Designing a nanobody against UPF0102 protein COT25_03000

The target is UPF0102 protein COT25_03000 from the Parcubacteria group: MKHIQVGNTGERIARKFCIRKGWNILHTNWRAGRGELDIVAQDGATTIFIEVKSRTSDTFGYPEEALTPHKQQSLRKVISAYCAHFRITRFRVDVLCVEIKGRKANVRHLKDVELLPNSR

The starting nanobody, numbered sequentially along the chain, is: QVQLVESGGGLVQAGGSLRLSCAASGLTLSSYFTGWFRQAPGKEREFVAAIFSDGDTDYADSVKGRFTISRDNSKNTQYLQMNSLKPEDTAVYYCAADTDDDYWSFGLLDYWGQGTQVTVSS

Backbone model:
């Protein structure tokens, strides 16, 4: 089976995307417990937690956009730890889907993805 | 300060040939992704050809077999040889470069030239 370095490449392209948006990258691969935040960025007063999903395939469709319930739970825990540690009060969660075909990359940006049901 | 300067555009009859040049200053082209893009009137800018730091090349389907990208490292210049030109090749052609030499994404390219007009008459 081919081993594709899609994760490392996808994260590098996603970081470039963030920089081009004018966001400040605060951390990459920040860990707490068993959880990890791929990219933590800041746009003004808002902290943006960015999950990077990437895929290389000539025979299949685009990267799966949805976050699994397990991933959502893991993200909630590590985001909670980050916010407590750095005293973050305003944040959102974004997903960057990176599709790589050959040496071309396309980035799709899913802004403000909800991890938990809104209680009001 | 990085500059990319295109030249070699002009008016040519269908079936003819042109060679575009992109001279660079402020960066060494052989160390980076470099490529050509074009924009016809009323259309979005589109990929034409690329050459990577390792010498690998890629082409849009519409130009394969007719266009050849190359690089002269001693002159820090890349070229687009355009043969068998068709009226649909009429566009402003742009040189571009990117500091990521493994992959490229249209919306993330670091440097662009000002463009050179190519007009192919029938």
């Amino acid at each position: 089976m081919k081993h594709i370095q899609v994760g490392n490449t996808g994260e590098r392209i996603a970081r470039k995307f963030c920089i081009r948006k004018g966001w400040n990258i605060l951390h990459t691969n920040w860990r707490a417990g068993r959880g990890e935040l791929d990219i933590v960025a800041q746009d003004g007063a808002t902290t943006i937690f960015i999950e990077v999903k990437s895929r290389t395939s000539d025979t299949f469709g685009y990267p799966e956009e949805a976050l699994t319930p397990h991933k959502q739970q893991s993200l909630r825990k590590v985001i909670s730890a980050y916010c407590a540690h750095f005293r973050i009060t305003r944040f959102r969660v974004d997903v960057l889907c990176v599709e790589i075909k050959g040496r071309k990359a396309n980035v799709r940006h899913l802004k403000d993805v909800e991890l938990l049901p809104n209680s009001r | 300060q990085v500059q990319l300067v295109e030249s070699g555009g002009g008016l040519v009859q269908a079936g003819g040939s042109l060679r575009l040049s992109c001279a660079a200053s402020g960066l060494t082209l052989s160390s980076y992704f470099t490529g050509w893009f074009r924009q016809a009137p009323g259309k979005e800018r589109e990929f034409v050809a690329a050459i990577f730091s390792d010498g690998d090349t890629d082409y849009a389907d519409s130009v394969k077999g007719r266009f050849t990208i190359s690089r002269d490292n001693s002159k820090n210049t890349q070229y687009l040889q355009m043969n068998s030109l068709k009226p649909e090749d009429t566009a402003v052609y742009y040189c571009a470069a990117d500091t990521d030499d493994d992959y490229w994404s249209f919306g993330l390219l670091d440097y662009w030239g000002q463009g050179t007009q190519v007009t192919v008459s029938s």

All structures and binding effects here are computed, and only experiments could confirm them.

Problem: What does the swap D101S do in the nanobody's CDR3 loop?

Solution: The variant is expected to be a stronger binder. The backbone of D101 hydrogen-bonds to target R103, whereas S101 has no steady contact, so the contacts do not explain the gain. Perhaps thinning a run of aspartates eases repulsion within the loop. This becomes the parent sequence, the best design so far, on which the next step builds.

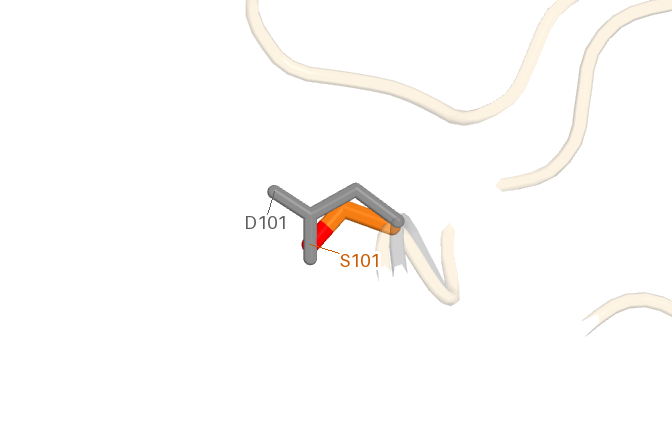
D101S, with no target residue near enough to draw; close-ups show old side chains in gray, new ones in orange and target residues in blue. In every panel, a dashed line is a polar contact in that particular model; only those that persist from model to model count as bonds in the text.

Problem: What comes of lengthening the neighboring acid with D100E?

Solution: Predicted binding is about the same. D100 only grazes target R12 and K16, while the longer glutamate forms a salt bridge with R12. Exposed charge pairs compete with water, which may be why this one adds little. D100 stays.

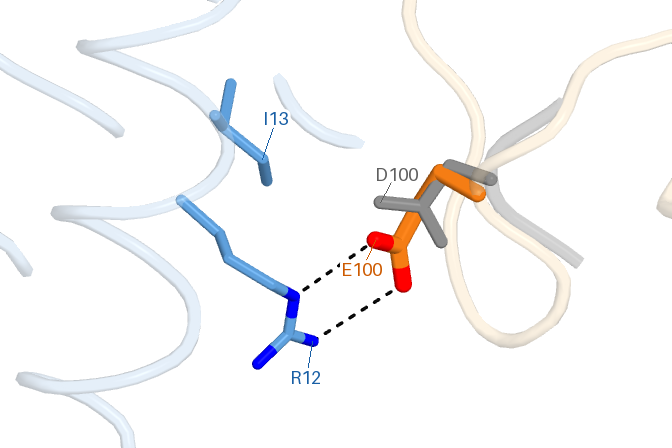
D100E beside target R12 and I13.

Problem: How do L109R and D110Q fare together, further along CDR3?

Solution: We expect a much weaker binder, with no reliable placement on the target. In the parent sequence, the L109 backbone hydrogen-bonds to target R20, and D110 forms salt bridges with target K16 and R20. Removing an acid and adding a base probably suits this positive helix poorly, though the effects cannot be separated. Both are dropped.

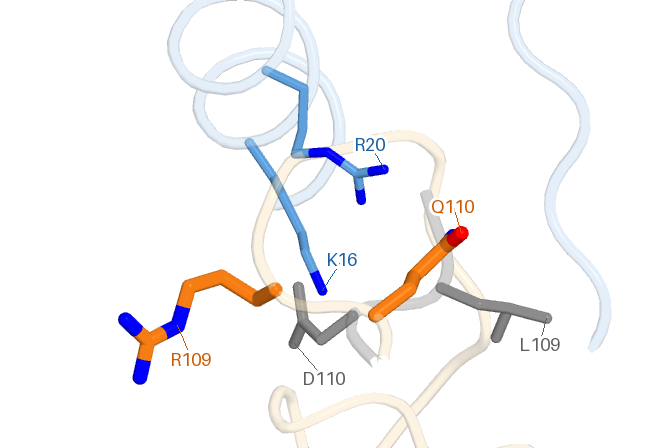
L109R and D110Q laid onto the parent's pose, with target K16 and R20.

Problem: Suppose F52Y in CDR2 is paired with W104I in CDR3. What follows?

Solution: This pair is expected to bind far more weakly and is discarded. F52 normally rests against target R103. Binder W104 packs on target K104 and makes backbone-to-backbone hydrogen bonds with target R103 and A105. The variant has no dependable pose. Isoleucine may be a poor substitute for the broad tryptophan ring, but this step cannot assign blame.

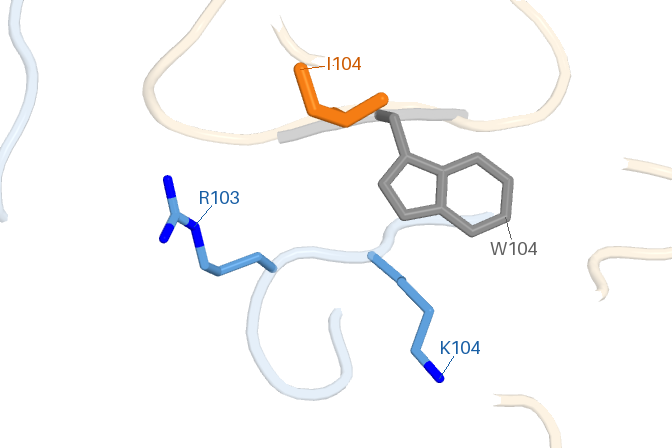
W104I near target R103 and K104.

Problem: What about D100S with L108M, both in CDR3?

Solution: The result is expected to be a weaker binder, so neither is kept. S100 gains a hydrogen bond and packing with target K16. M108 packs on target K16, F17 and R20 as leucine does, and keeps the backbone hydrogen bond to K16 but loses the one to R20. That loss, or the missing charge at 100, may outweigh the new contacts.

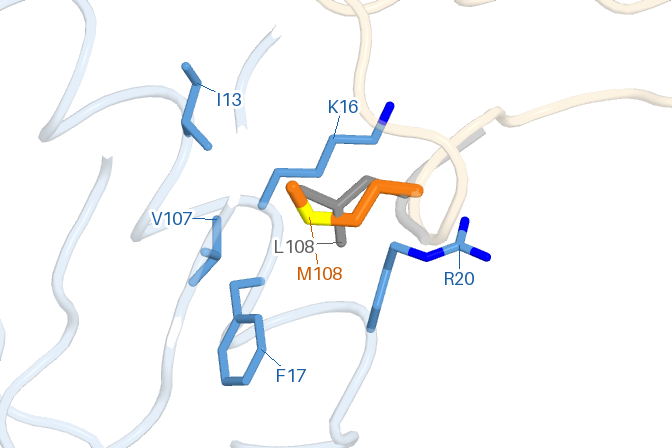
L108M among target I13, K16, F17, R20 and V107.

Problem: How does CDR3 respond to Y103T, W104E and L108R?

Solution: A far weaker binder is expected, and the parent sequence stands. Binder Y103 ordinarily packs on target T9, I100 and R103, W104 on target K104, and L108 on target K16, F17 and R20. With all three made polar or charged, no convincing complex emerges. Lost hydrophobic packing is a likely cause, and R108 would also face positive neighbors.

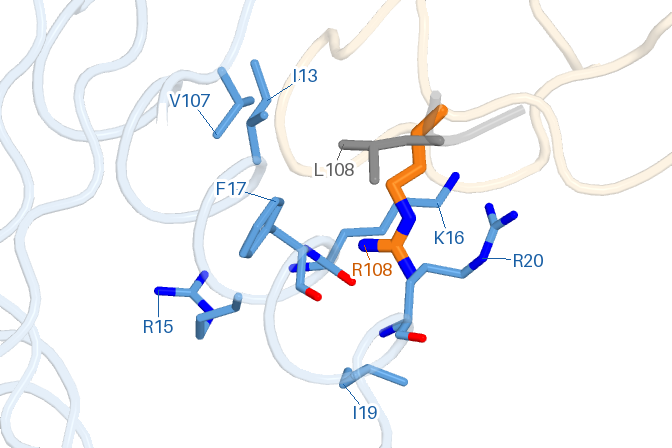
L108R laid onto the parent's pose, with target residues including K16, F17 and R20.

Problem: What happens when F52Y and L108M are combined?

Solution: Expected binding hardly changes. Y52 lies against target R103 as phenylalanine does. M108 still packs on target F17 and R20 and keeps its backbone bond to K16, but gives up packing on K16 and the bond to R20. Neither swap is adopted here. Their apparent tolerance points toward W104I and D100S as the costly partners in the earlier pairs.

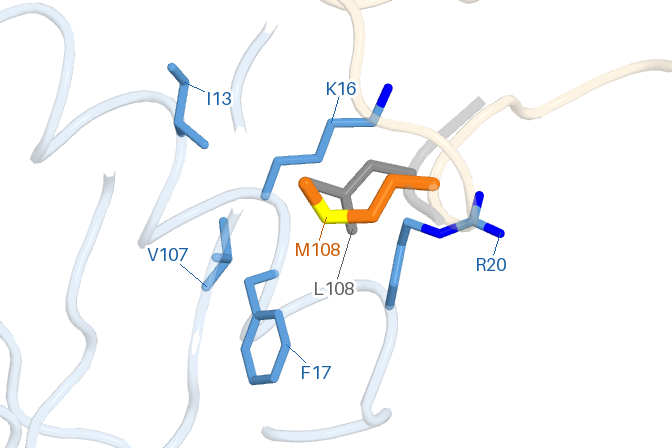
L108M beside target I13, K16, F17, R20 and V107.

Problem: What does L109Y do by itself?

Solution: It is expected to make a much weaker binder, with no trustworthy pose, and is rejected. L109 bonds to target R20 through its backbone, which tyrosine also has, so the contact alone does not explain this. The leucine side chain may help hold CDR3 in shape in a way a bulky ring cannot.

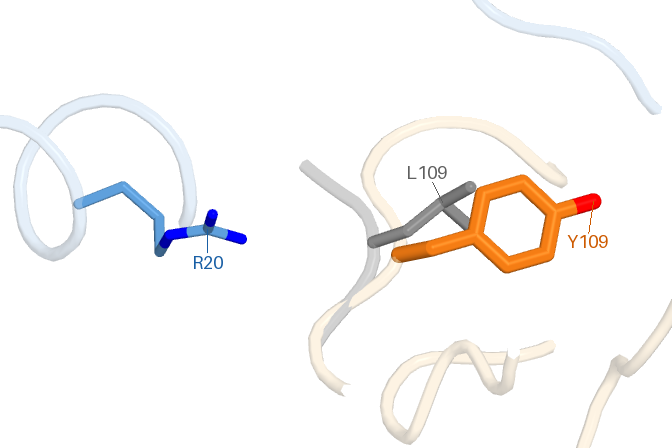
L109Y laid onto the parent's pose, near target R20.

Problem: And the single swap F52L in CDR2?

Solution: Predicted binding falls sharply, so F52 stays. Its packing on target R103 gives way to a model with no settled pose. An aromatic face can lie against arginine's flat, charged end, and leucine cannot offer that. Hydrophobic character alone seems insufficient here.

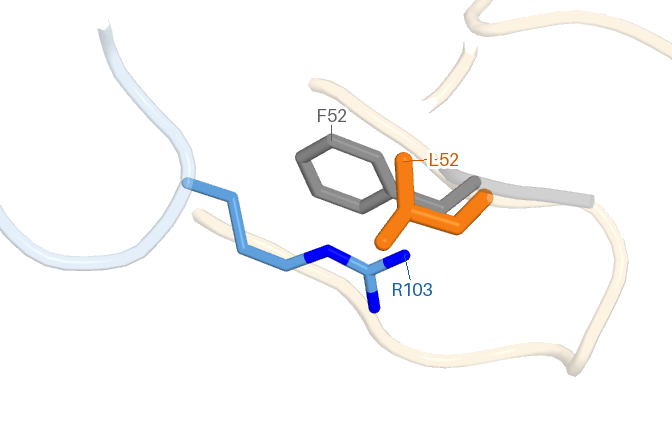
F52L laid onto the parent's pose, near target R103.

Problem: What results from F52Y in CDR2 with D102E and Y103M in CDR3?

Solution: This variant is expected to be a stronger binder and becomes the parent sequence. Y52 keeps the packing on target R103. D102 has a salt bridge and a backbone bond to that same arginine, whereas E102 bridges to target R12. Binder M103 retains tyrosine's packing on target T9, I100 and R103 and adds K104. Longer reach and a more flexible fit may both help, but no swap earns the credit alone.

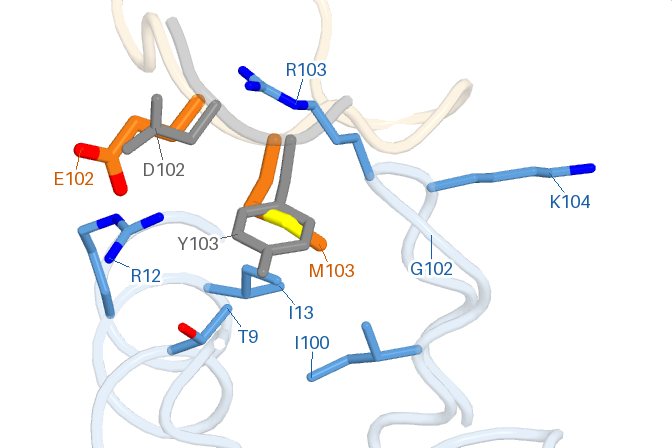
D102E and Y103M with target residues including T9, R12, I100, R103 and K104.

Problem: From this parent, what do Y52W and L109S do?

Solution: They are expected to give a far weaker binder and are left behind. Without a credible pose, neither Y52's packing on target R103 nor L109's backbone bond to target R20 can be traced. Tryptophan may be too large, or serine too small and polar to support the loop.

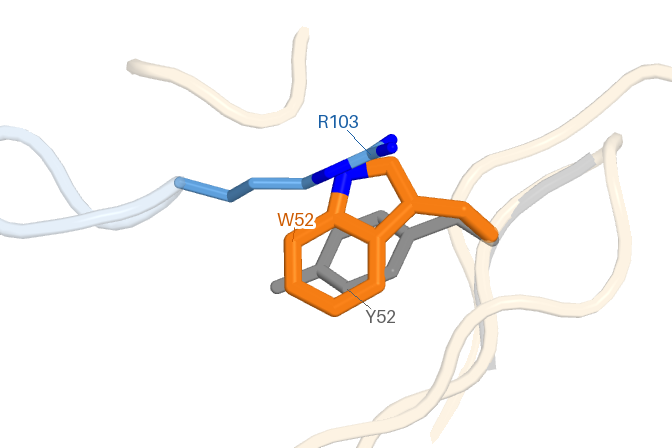
Y52W laid onto the parent's pose, near target R103.

Problem: How does L109Q fare alone?

Solution: Here too we expect a much weaker binder, and leucine stays. The variant cannot be placed with confidence, although glutamine could in principle make the same backbone bond to target R20. It is near leucine in size but polar. With the results for arginine, tyrosine and serine, this suggests that 109 needs a nonpolar, aliphatic side chain.

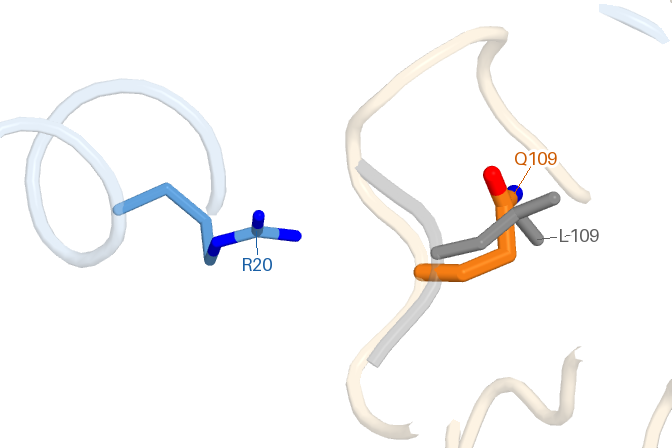
L109Q near target R20.

Problem: What is the effect of Y52F with S101T?

Solution: No real change in binding is expected, and the parent sequence is retained. F52 packs on target R103 just as tyrosine does. T101 makes a backbone hydrogen bond to that arginine, which S101 only brushes, and binder M103 picks up packing on target A105. Added contacts need not improve a design, and the hydroxyl at 52 appears dispensable.

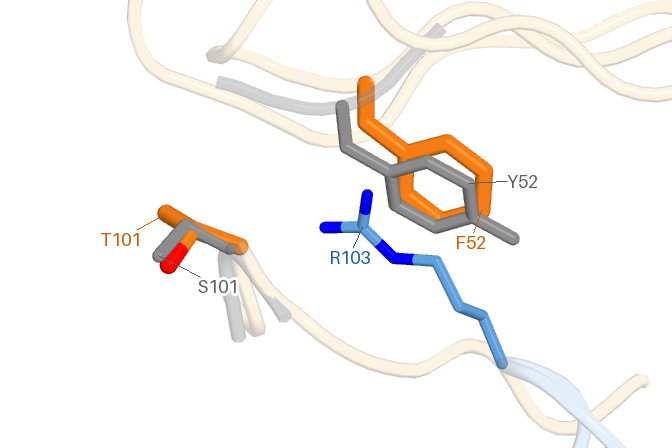
Y52F and S101T around target R103.

Problem: What do M103V and L109I bring to CDR3?

Solution: A stronger binder is expected, and both swaps enter the parent sequence. Binder V103 keeps the packing on target T9 and R103, trading target I100 and K104 for I13. I109 preserves the backbone bond to target R20, and binder D100 now packs on target R12. Compact, branched side chains may seat the loop better against the helix, though their separate shares are unknown.

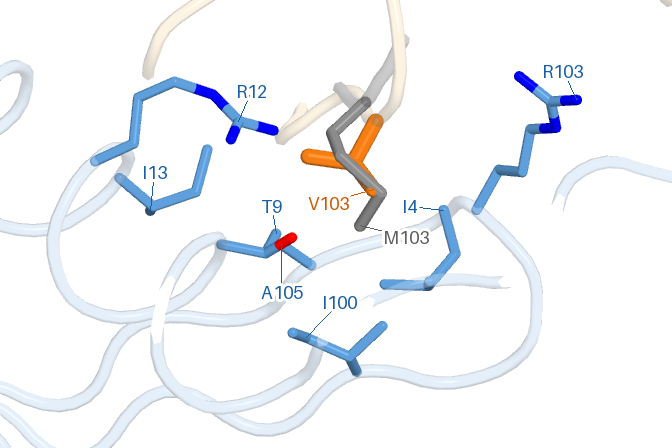
M103V with target residues including T9, R12, I13, I100 and R103.

Problem: What follows from D100I and S105R in the same loop?

Solution: The variant is expected to bind far more weakly, lacks a reliable pose and is set aside. In the parent sequence, D100 packs on target R12 and forms a salt bridge with it. Binder S105 sits against target A105 and hydrogen-bonds to its backbone. Isoleucine cannot pair with a charge, and arginine may crowd the snug strand contact, so either could be responsible.

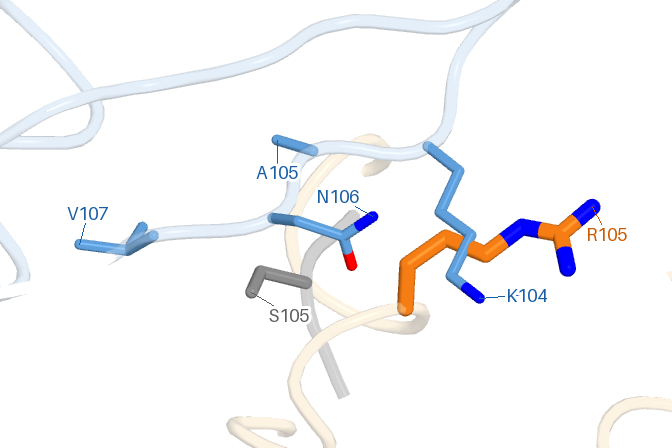
S105R laid onto the parent's pose, with target K104, A105, N106 and V107.

Problem: What if Y52F, V103Y and I109L restore three starting residues?

Solution: We expect a weaker binder, so the parent sequence holds. F52 and L109 keep their contacts with target R103 and R20, respectively. Binder Y103 touches target I100 in place of I13, while D100 stops packing on target R12 and E102 loses its salt bridge there. The larger ring may shift the loop away from the helix, although it is not tested alone.

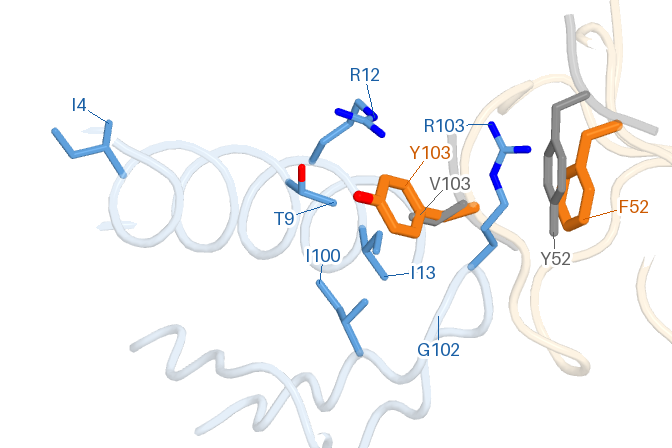
V103Y and Y52F with target residues including T9, R12, I13, I100 and R103.

Problem: How do Y52E in CDR2 and G107W and L108Y in CDR3 perform?

Solution: Together they are expected to make a much weaker binder, with no dependable pose, and none is kept. Glutamate complements target R103 in charge but removes the ring packed against it. Binder G107 only skims target R20, and L108 packs on target K16, F17 and R20. Large rings at both positions may overcrowd that stretch of helix.

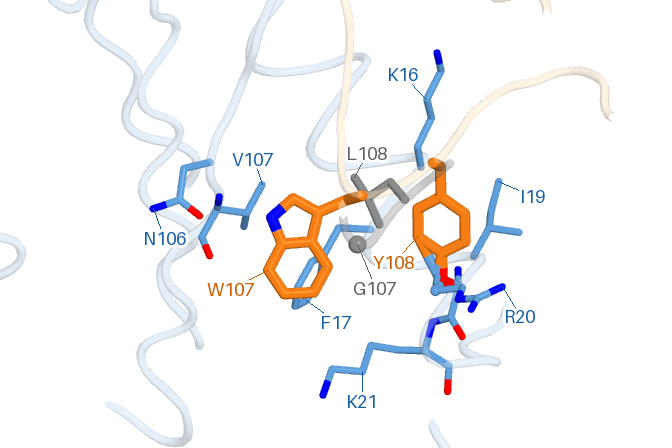
G107W and L108Y with target residues including K16, F17 and R20.

Problem: What do D98E, T99I and D110N do in CDR3?

Solution: This is expected to be a weaker binder, and the swaps are dropped. E98 keeps the salt bridge to target K16, but I99 loses threonine's hydrogen bond to it. N110 has only a hydrogen bond to K16 in place of salt bridges to K16 and R20. Binder V103 gains packing on target K104, D100 moves from target R12 to K16, and E102 loses R12. The charge network seems to rearrange at the expense of the arginines.

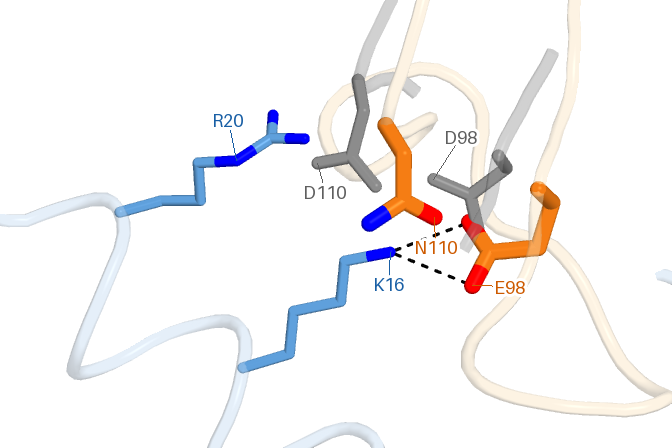
D98E and D110N near target K16 and R20.

The best design overall carries F52Y, D101S, D102E, Y103V and L109I. It is expected to be a much stronger binder than the start, with moderate confidence in its modelled interface: QVQLVESGGGLVQAGGSLRLSCAASGLTLSSYFTGWFRQAPGKEREFVAAIYSDGDTDYADSVKGRFTISRDNSKNTQYLQMNSLKPEDTAVYYCAADTDSEVWSFGLIDYWGQGTQVTVSS

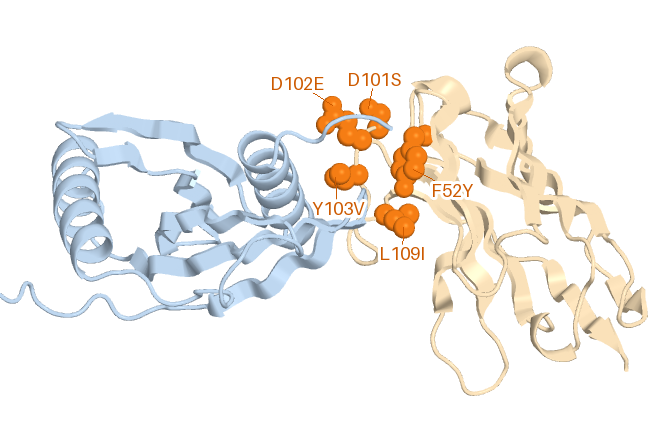
The final complex, with the target in pale blue, the binder in pale orange and side chains changed from the start as orange spheres.

What does this target want? The predictions favor acids facing its positive surface: binder D54 and D56 at target R103, D100 and E102 at R12, D98 at K16, and D110 at K16 and R20. Binder T99 adds a hydrogen bond to K16, while at 101 a small, neutral residue is preferred to aspartate.

They also favor well-fitted packing. Binder position 52 suits phenylalanine or tyrosine against target R103, and 103 does best, alongside I109, as a valine against target T9 and I13. Binder W104 and S105 hold the target strand around K104 and A105. Position 108 takes leucine, or perhaps methionine, against target F17 and R20, and 109 takes isoleucine or leucine.

The clearest things to avoid, each predicted from a single swap, are leucine at 52 and tyrosine or glutamine at 109. Combined swaps also argue, less directly, against replacing W104, neutralizing D100 or D110, adding arginines to CDR3, and putting large rings at binder positions 107 and 108.